# Recognizing Ycg4L with a minibinder

A tryptophan flanked by methionine and isoleucine forms a hydrophobic patch on a helix of Ycg4L, a protein from Corynebacterium. Around it lie charged helical surfaces and several loops. The binder examined here is a 68-residue miniprotein.

Target sequence: MQSITIRISDELKNLISDEAQEKGQTQSDYLRQLIETHAGQIGEEKFERESDQDVSLSVVERKTLTLGYQLLLASRGDLGDEYYDAKYFRNTVEALENGYAGEYPRIFAGVDEGLSYNECKLVWDILDMFRVIKSSVGDFGQSNWEQIGVVNAEYYGSFRGFDGNIDLESKMIGYVKYLVHTGRWEEQKKFLEEKRGNSHSEMLPTYRSMLAKFKPAWRKMISQADRFHLSTEEIRDVLMAAPGARLEEN

Starting binder: SLEKVRELVKDSTSPDMYVFFVKKHYAAQGKPPPPTMTAAEVDKLAKENGFDLPDHPFPGAKLDISAD

Predicted structure:
Amino acid sequence: MQSITIRISDELKNLISDEAQEKGQTQSDYLRQLIETHAGQIGEEKFERESDQDVSLSVVERKTLTLGYQLLLASRGDLGDEYYDAKYFRNTVEALENGYAGEYPRIFAGVDEGLSYNECKLVWDILDMFRVIKSSVGDFGQSNWEQIGVVNAEYYGSFRGFDGNIDLESKMIGYVKYLVHTGRWEEQKKFLEEKRGNSHSEMLPTYRSMLAKFKPAWRKMISQADRFHLSTEEIRDVLMAAPGARLEEN
Amino acid sequence: SLEKVRELVKDSTSPDMYVFFVKKHYAAQGKPPPPTMTAAEVDKLAKENGFDLPDHPFPGAKLDISAD
């Protein structure tokens, strides 16, 4: 067993003492528990950061690069006329040259807060989960969804979009539409055309609960050389993680 | 079969799908996979073997193949 010595403020030490006493623990046990819990979270976050290295761009940087690519398009005659406004451009140049900071918000309008890399990765994981579920069910043959034993199994086993009334989920609707229109996960194209991707109810907690069951089952499956899909039992467990899902009566 | 792998990994940049492809590819060859690979290494391997993985936006991202 190794030890670590650190200097902390009197305020922090008193806080730690009070919390440990409230929980019926020694200060050493309380700190060990916090460190062990956080170390588990760091391990998960570090793995994601190392596998998900991203470029972080400010609103100004994104606007500048957008203008740069628009210039490239325009140089080849590929920029639409709706992007040309000579009066607006001249007024914008004057505002920037003179440092009229009151004009700056309109110059960067239309560059919205986006999704982080990890939020985009969550969308990929959700879409992949539903793809794997449908592909696995397709391998069960006749009465495929009925073999799962969950009431309305196909409903719970299908991507249902996101809630357009919740800011994060609304941005995720937009990202799914972008992915599909650029040629990725095209099996969702019909759903997006019919439902506009709007579930009209909060879905992220549901999808996170389903992913929590899906990821261990998927990792077990990929470690088995002769397997290429999830079992009925594994799919049942994933679907049962959704609120309102229930087993069929025998 | 490897046709099922092609169907499932199509269009994905998810690390879980990259690991899936790698493990199934090496299992089909009767070889153990490397313990880690970068996303760029997986993209190259997929391209050489006719799998339709998109180029990962972060080619230096490290994937822990052996952690599963």

Every structure and every effect on binding described here is a model's prediction, and none has been measured. Each mutant is built on the working design, the best so far, and compared with it.

## The hydrophobic patch

The first mutant is L8→W/F20→V/A27→V/D64→S. In the binder, L8 of the first helix rests on target R131 and V132. On the second helix, F20 covers target W218, M221 and I222, and A27 meets target A225. Binder D64 has no steady partner.

Per the model, these changes probably impair recognition severely, and they are dropped. Binder W8 reaches across to target W218, M221 and F228, while V20 loses target M221, V27 stays on A225 and S64 grazes E50. The large indole may be a poor substitute for the phenyl ring removed nearby, though no change is isolated.

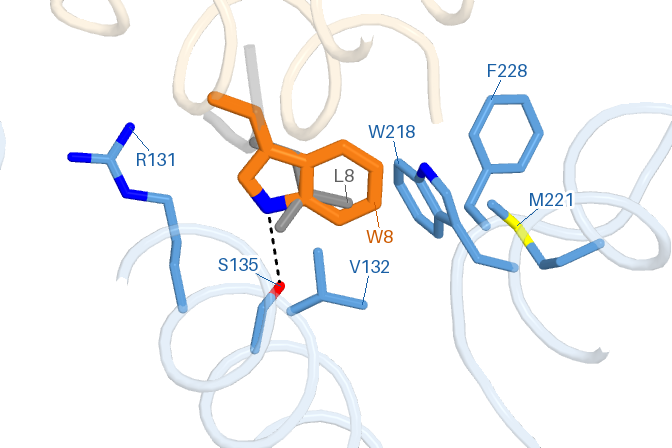
L8→W near target R131, V132, S135, W218, M221 and F228, with the old side chain gray, the new one orange and target residues blue. Throughout, dashed lines are the polar contacts of just the one model drawn; only those that persist from model to model count as bonds in the text.

F20→V/G60→F/L63→K/D68→R shrinks the same ring. Binder G60 and D68 only brush target Q53 and R219, respectively, and L63 has no lasting contact. With these changes applied, binding is presumably much reduced, and the starting design stays. The model cannot place this mutant reliably. Both F20→V mutants fare badly, which suggests that the patch needs a broad side chain, but each carries other changes.

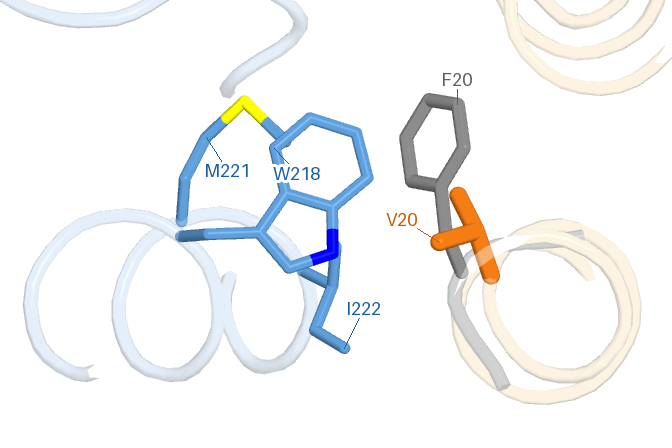
F20→V beside target W218, M221 and I222.

## The binder's tail and connecting loops

In V9→T/K23→V/K62→E/S66→P, binder V9 starts out grazing target R131, and K23 lies on target I222 while hydrogen-bonding to S223. In the binder's tail, K62 skims target E50 and S66 has no steady partner.

One would expect this variant to bind more tightly, and it becomes the working design. Binder E62 forms a salt bridge and a backbone hydrogen bond with target R49, and P66 settles on target F47. Binder V23 keeps target I222, and T9 remains peripheral. A complementary charge and a rigid proline plausibly fasten the tail to this target loop, although the credit belongs to the set.

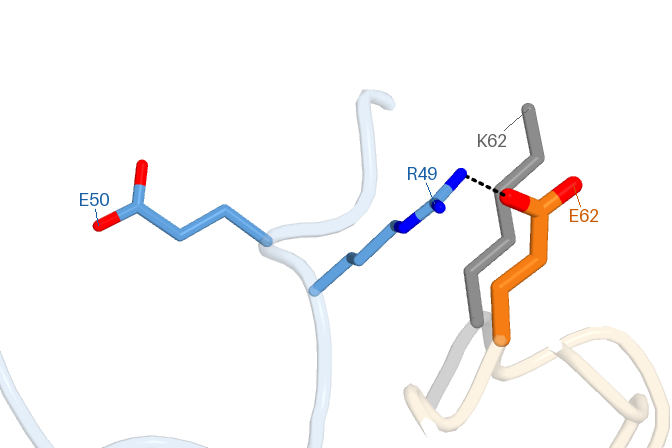
K62→E near target R49 and E50.

A61→N replaces a binder loop alanine that rests against target E48. Under this change, predicted affinity moves downward, so alanine stays. The asparagine finds no stable partner, and binder T13 loses target W124 and its hydrogen bond to R184. A larger polar group may fit poorly here and shift the neighboring contacts.

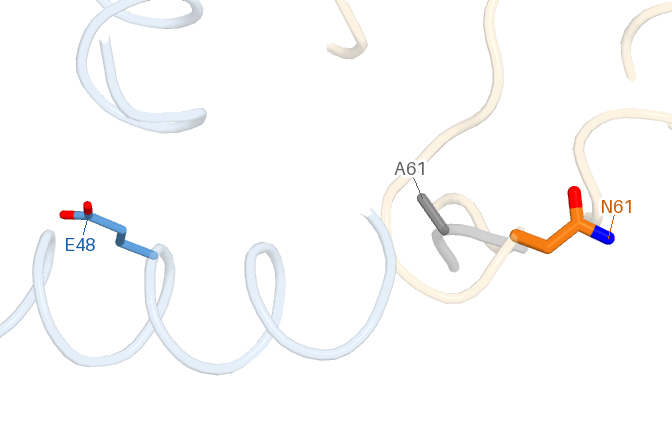
A61→N beside target E48.

D11→G/F58→E alters two binder loops. D11 forms a salt bridge with target R131 and a backbone hydrogen bond to R184, while F58 leans on target Y117. The computed verdict is an improvement, and both changes are kept.

Binder G11 makes a backbone hydrogen bond with target W185, and E58 hydrogen-bonds to target S51 and Y117 despite the like charge of target E48 nearby. Glycine's flexibility and the new polar contacts may each outweigh the lost salt bridge, but their shares cannot be separated.

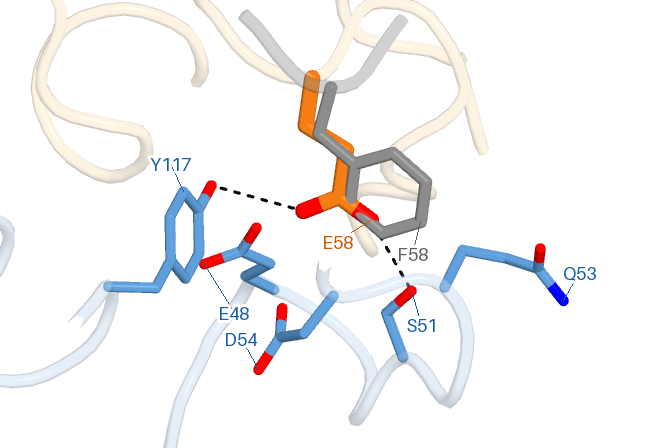
F58→E among target E48, S51, Q53, D54 and Y117.

## Polar contacts across the site

V23→L/K24→L/E62→L/D64→Q removes three charges. Binder V23 touches target I222, and K24 lies on target F228 while hydrogen-bonding to the backbone of M221, I222, Q224 and R227. Binder E62 and D64 now both form salt bridges with target R49, and D64 also pairs with the backbone of target F47.

Per the model, this mutant probably suffers a large loss of recognition, and it is set aside. No dependable arrangement of the complex emerges. Giving up polar contacts in the helix and tail together is a plausible cause.

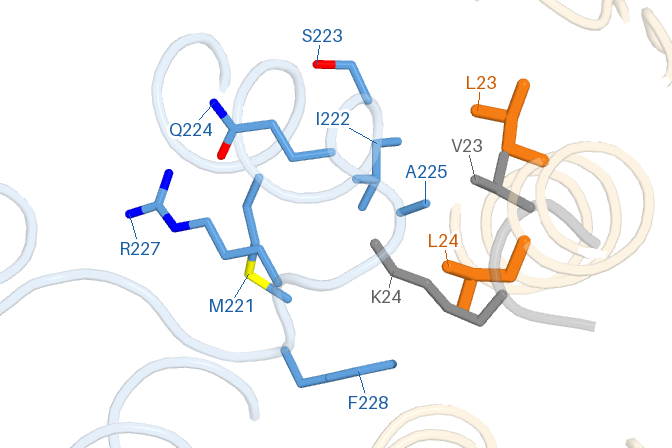
K24→L and V23→L near target M221, I222, S223 and F228.

S14→A removes a binder loop hydroxyl that hydrogen-bonds to target D128. With this change applied, binding is presumably enhanced, and alanine joins the working design. It only brushes target W124, D125 and D128, while its neighbor T13 regains a hydrogen bond to target R184. The benefit may lie in how the loop sits, since alanine itself adds little contact.

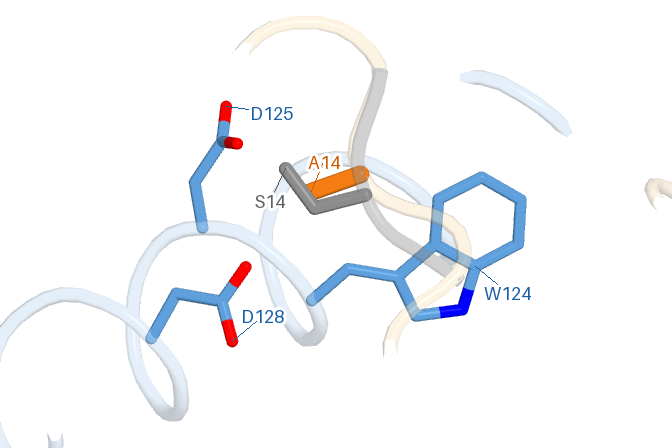
S14→A beside target W124, D125 and D128.

E7→V/E58→Q neutralizes two glutamates. Binder E7 skims target R131 and S135, and E58 hydrogen-bonds to target S51 and Y117. One would expect this variant to bind far more weakly, and it is not retained.

Binder V7 stays marginal. Q58 still leans on target Y117 but trades its hydrogen bonds for one to the backbone of target Q53. Relieving the repulsion from target E48 does not rescue the pair, perhaps because the carboxylate is the better acceptor here.

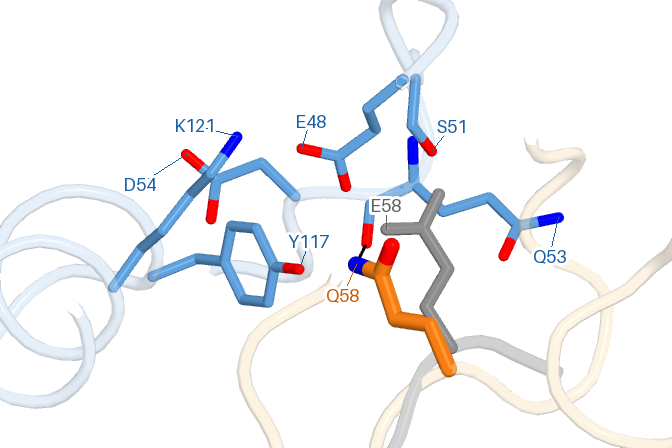
E58→Q among target E48, S51, Q53, D54, Y117 and K121.

E7→K/K24→F reverses that peripheral charge and replaces the binder lysine that hydrogen-bonds to the target backbone beside F228. Under these changes, predicted affinity hardly moves, and the working design stands. Binder K7 grazes target R131, and F24 packs against target F228 without the hydrogen bonds. Aromatic contact may compensate, helped by new contacts from binder K10 to target E186 and from binder V23 to target A225.

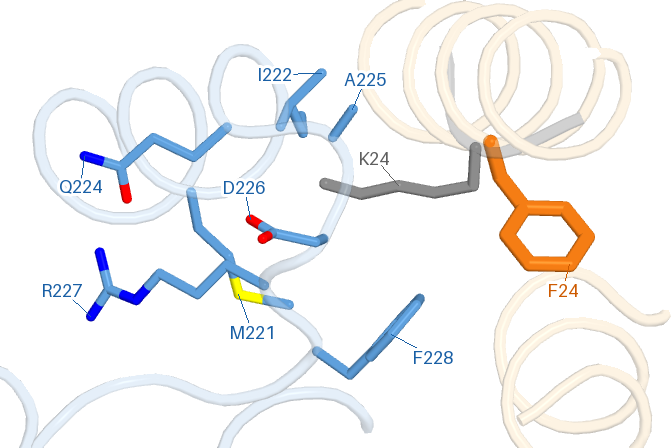
K24→F near target M221, I222, Q224, R227 and F228.

D16→N/F20→R/K24→E/E58→L touches both the patch and its polar surroundings. Binder D16 lies on target W218 and forms a salt bridge with R219, F20 covers the patch, K24 binds the target backbone, and E58 engages target S51 and Y117.

The prediction is a major setback, and the changes are discarded. The model finds no trustworthy binding geometry. Arginine on a hydrophobic patch and glutamate facing backbone carbonyls both look unfavorable, but neither can be singled out.

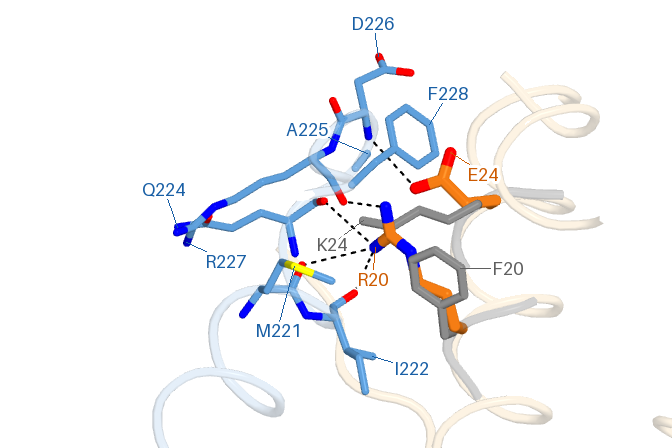
K24→E and F20→R near target M221, I222, Q224, R227 and F228.

## Shape in the loops and tail

P66→A replaces the binder proline lying against target F47 and S223. Per the model, it probably impairs recognition, so proline stays. Alanine holds neither partner, and binder P15 and D16 lose target E48 and W218, respectively. The ring seems to supply both packing surface and a restraint on the tail.

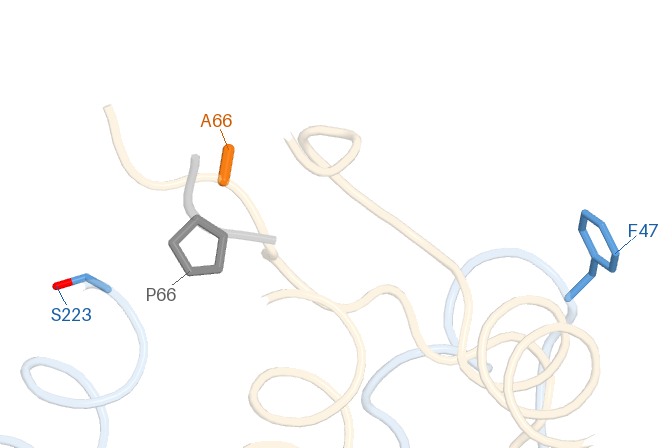
P66→A beside target F47 and S223.

In T13→P/A61→E, binder T13 initially rests on target W124 and hydrogen-bonds to R184, while A61 just reaches target E48. With these changes applied, binding is presumably sharply reduced, and neither is kept.

Binder P13 meets target W124 and W185 but lacks the hydrogen bond. E61 gains a salt bridge to target K121 and a hydrogen bond to Y117, yet binder L8, P15 and D16 all lose contacts. Proline may distort the loop, or position 61 may again disfavor a larger polar residue.

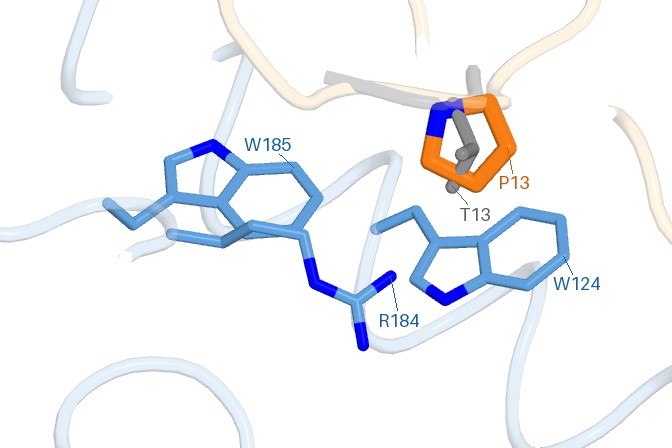
T13→P among target W124, R184 and W185.

M17→W/D64→W/P66→F/D68→Q introduces three aromatic residues. Binder M17 sits against target D128 and W218, D64 engages target F47 and R49, P66 touches target F47 and S223, and D68 skims the region around S223. One would expect this variant to bind much more weakly, and the working design is unchanged.

The binder shifts on the target. Its W17 adds a hydrogen bond to target D128 and contact with V132, but W64 has no steady partner. Binder F66 lies on target R219 and S223, and Q68 pairs with the S223 backbone. The added bulk apparently cannot replace the tail's hold on target F47 and R49.

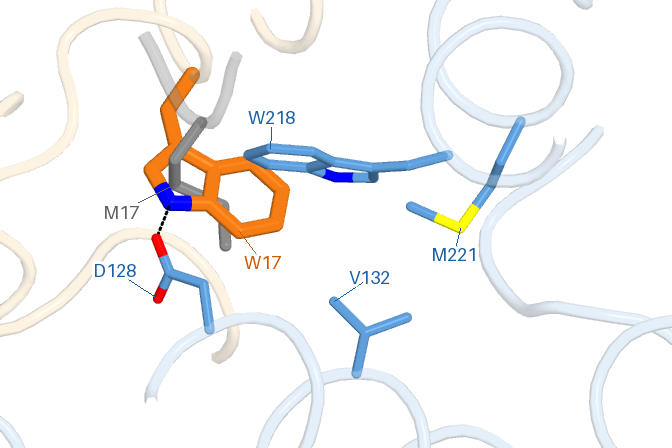
M17→W among target D128, V132, W218 and M221.

S12→Y enlarges a binder serine that hydrogen-bonds to target D128 and touches W185. Under this change, modelled affinity falls steeply, so serine remains. Tyrosine contacts both residues but loses the hydrogen bond, and the bonds from binder T13 to target R184 and binder E58 to target Y117 also disappear. The site probably suits only a compact side chain.

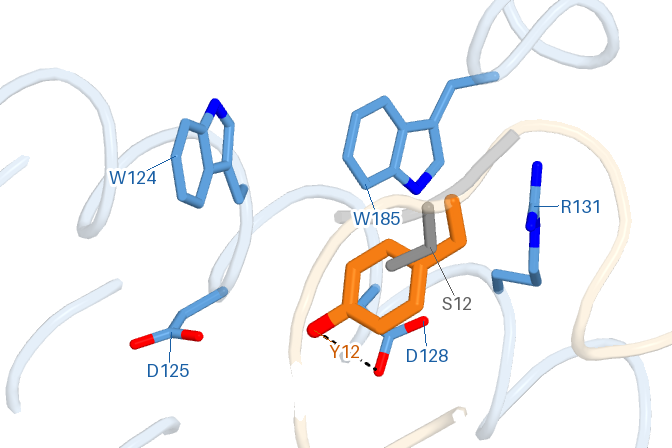
S12→Y among target W124, D125, D128, R131 and W185.

## Backbone contacts and their neighbors

K10→R alters a binder loop residue whose backbone hydrogen-bonds to target R131. The computed result is essentially neutral, and lysine is retained. Arginine makes the same bond, as befits a contact that does not use the side chain.

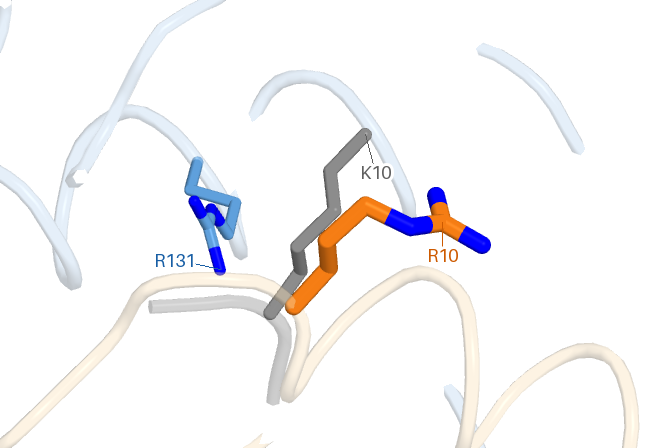
K10→R beside target R131.

G11→D/V23→K/E58→F/E62→P restores three starting residues and puts proline in the binder's strand. Binder G11 currently bonds through its backbone to target R184, V23 touches target I222, E58 engages target S51 and Y117, and E62 pairs with target R49. Per the model, this combination probably impairs recognition greatly, and it is dropped.

Binder D11 keeps the R184 bond and K23 regains target S223, but F58 only brushes target Y117 and P62 loses contact. Proline has neither a charge nor a backbone NH to offer, which may compound the cost of the reversions.

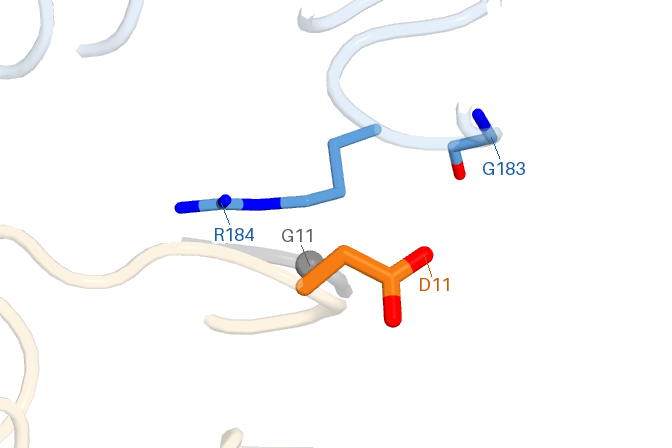
G11→D near target G183 and R184.

E62→L/L63→R changes adjacent strand residues of the binder, the first paired with target R49 and the second lying on target E48. With these changes applied, binding is presumably reduced, and the working design stands. Neither new residue holds a partner, even though arginine could in principle pair with E48. Binder V19 also loses target F47, suggesting that the hold on this whole loop loosens.

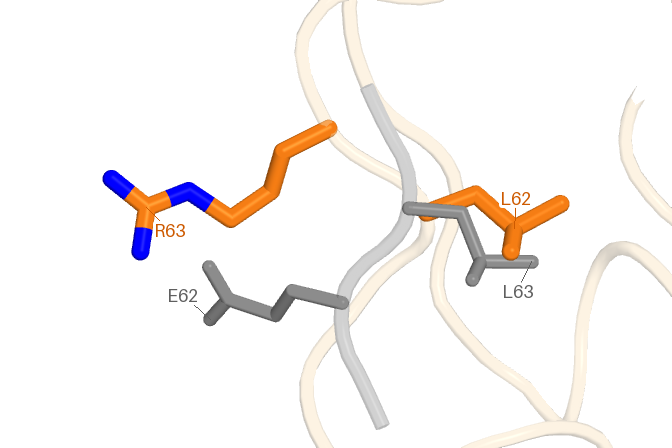
E62→L/L63→R, with the old binder laid onto the new pose and no target residue close enough to be drawn.

## What the site favors

The best design carries V9→T/D11→G/S14→A/K23→V/F58→E/K62→E/S66→P and is predicted to bind far better than the start, with a confidently modelled interface.

Final binder: SLEKVRELTKGSTAPDMYVFFVVKHYAAQGKPPPPTMTAAEVDKLAKENGFDLPDHPEPGAELDIPAD

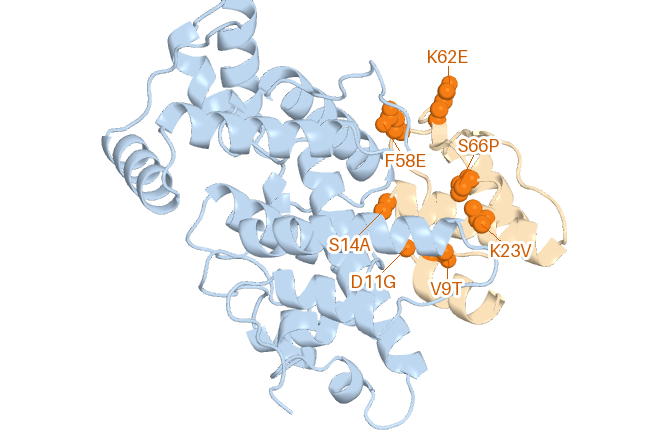
The final complex, with the target pale blue, the binder pale orange and side chains that differ from the start as orange spheres.

The predictions favor hydrophobic cover for target W218, M221 and I222, supplied by binder F20 with M17 and V23 beside it, and bordered by the salt bridge from binder D16 to target R219. Binder K24 hydrogen-bonds to the target backbone, although phenylalanine appears tolerable alongside E7→K. On the first helix, binder K4 pairs with target D139 and L8 packs against target R131 and V132.

The binder loop facing target D128, R184 and W185 does best with small residues: G11, S12, T13 and A14. Position 10 accepts lysine or arginine. Farther along, the predictions favor binder E58 for target S51 and Y117, a small A61, acidic residues at 62 and 64 for target R49, and P66 against target F47.

They disfavor bulk at binder position 12, asparagine at 61 and alanine at 66. Less certainly, because the changes come in groups, they also disfavor shrinking or charging F20, proline at 13, and removing the acids at 58, 62 and 64.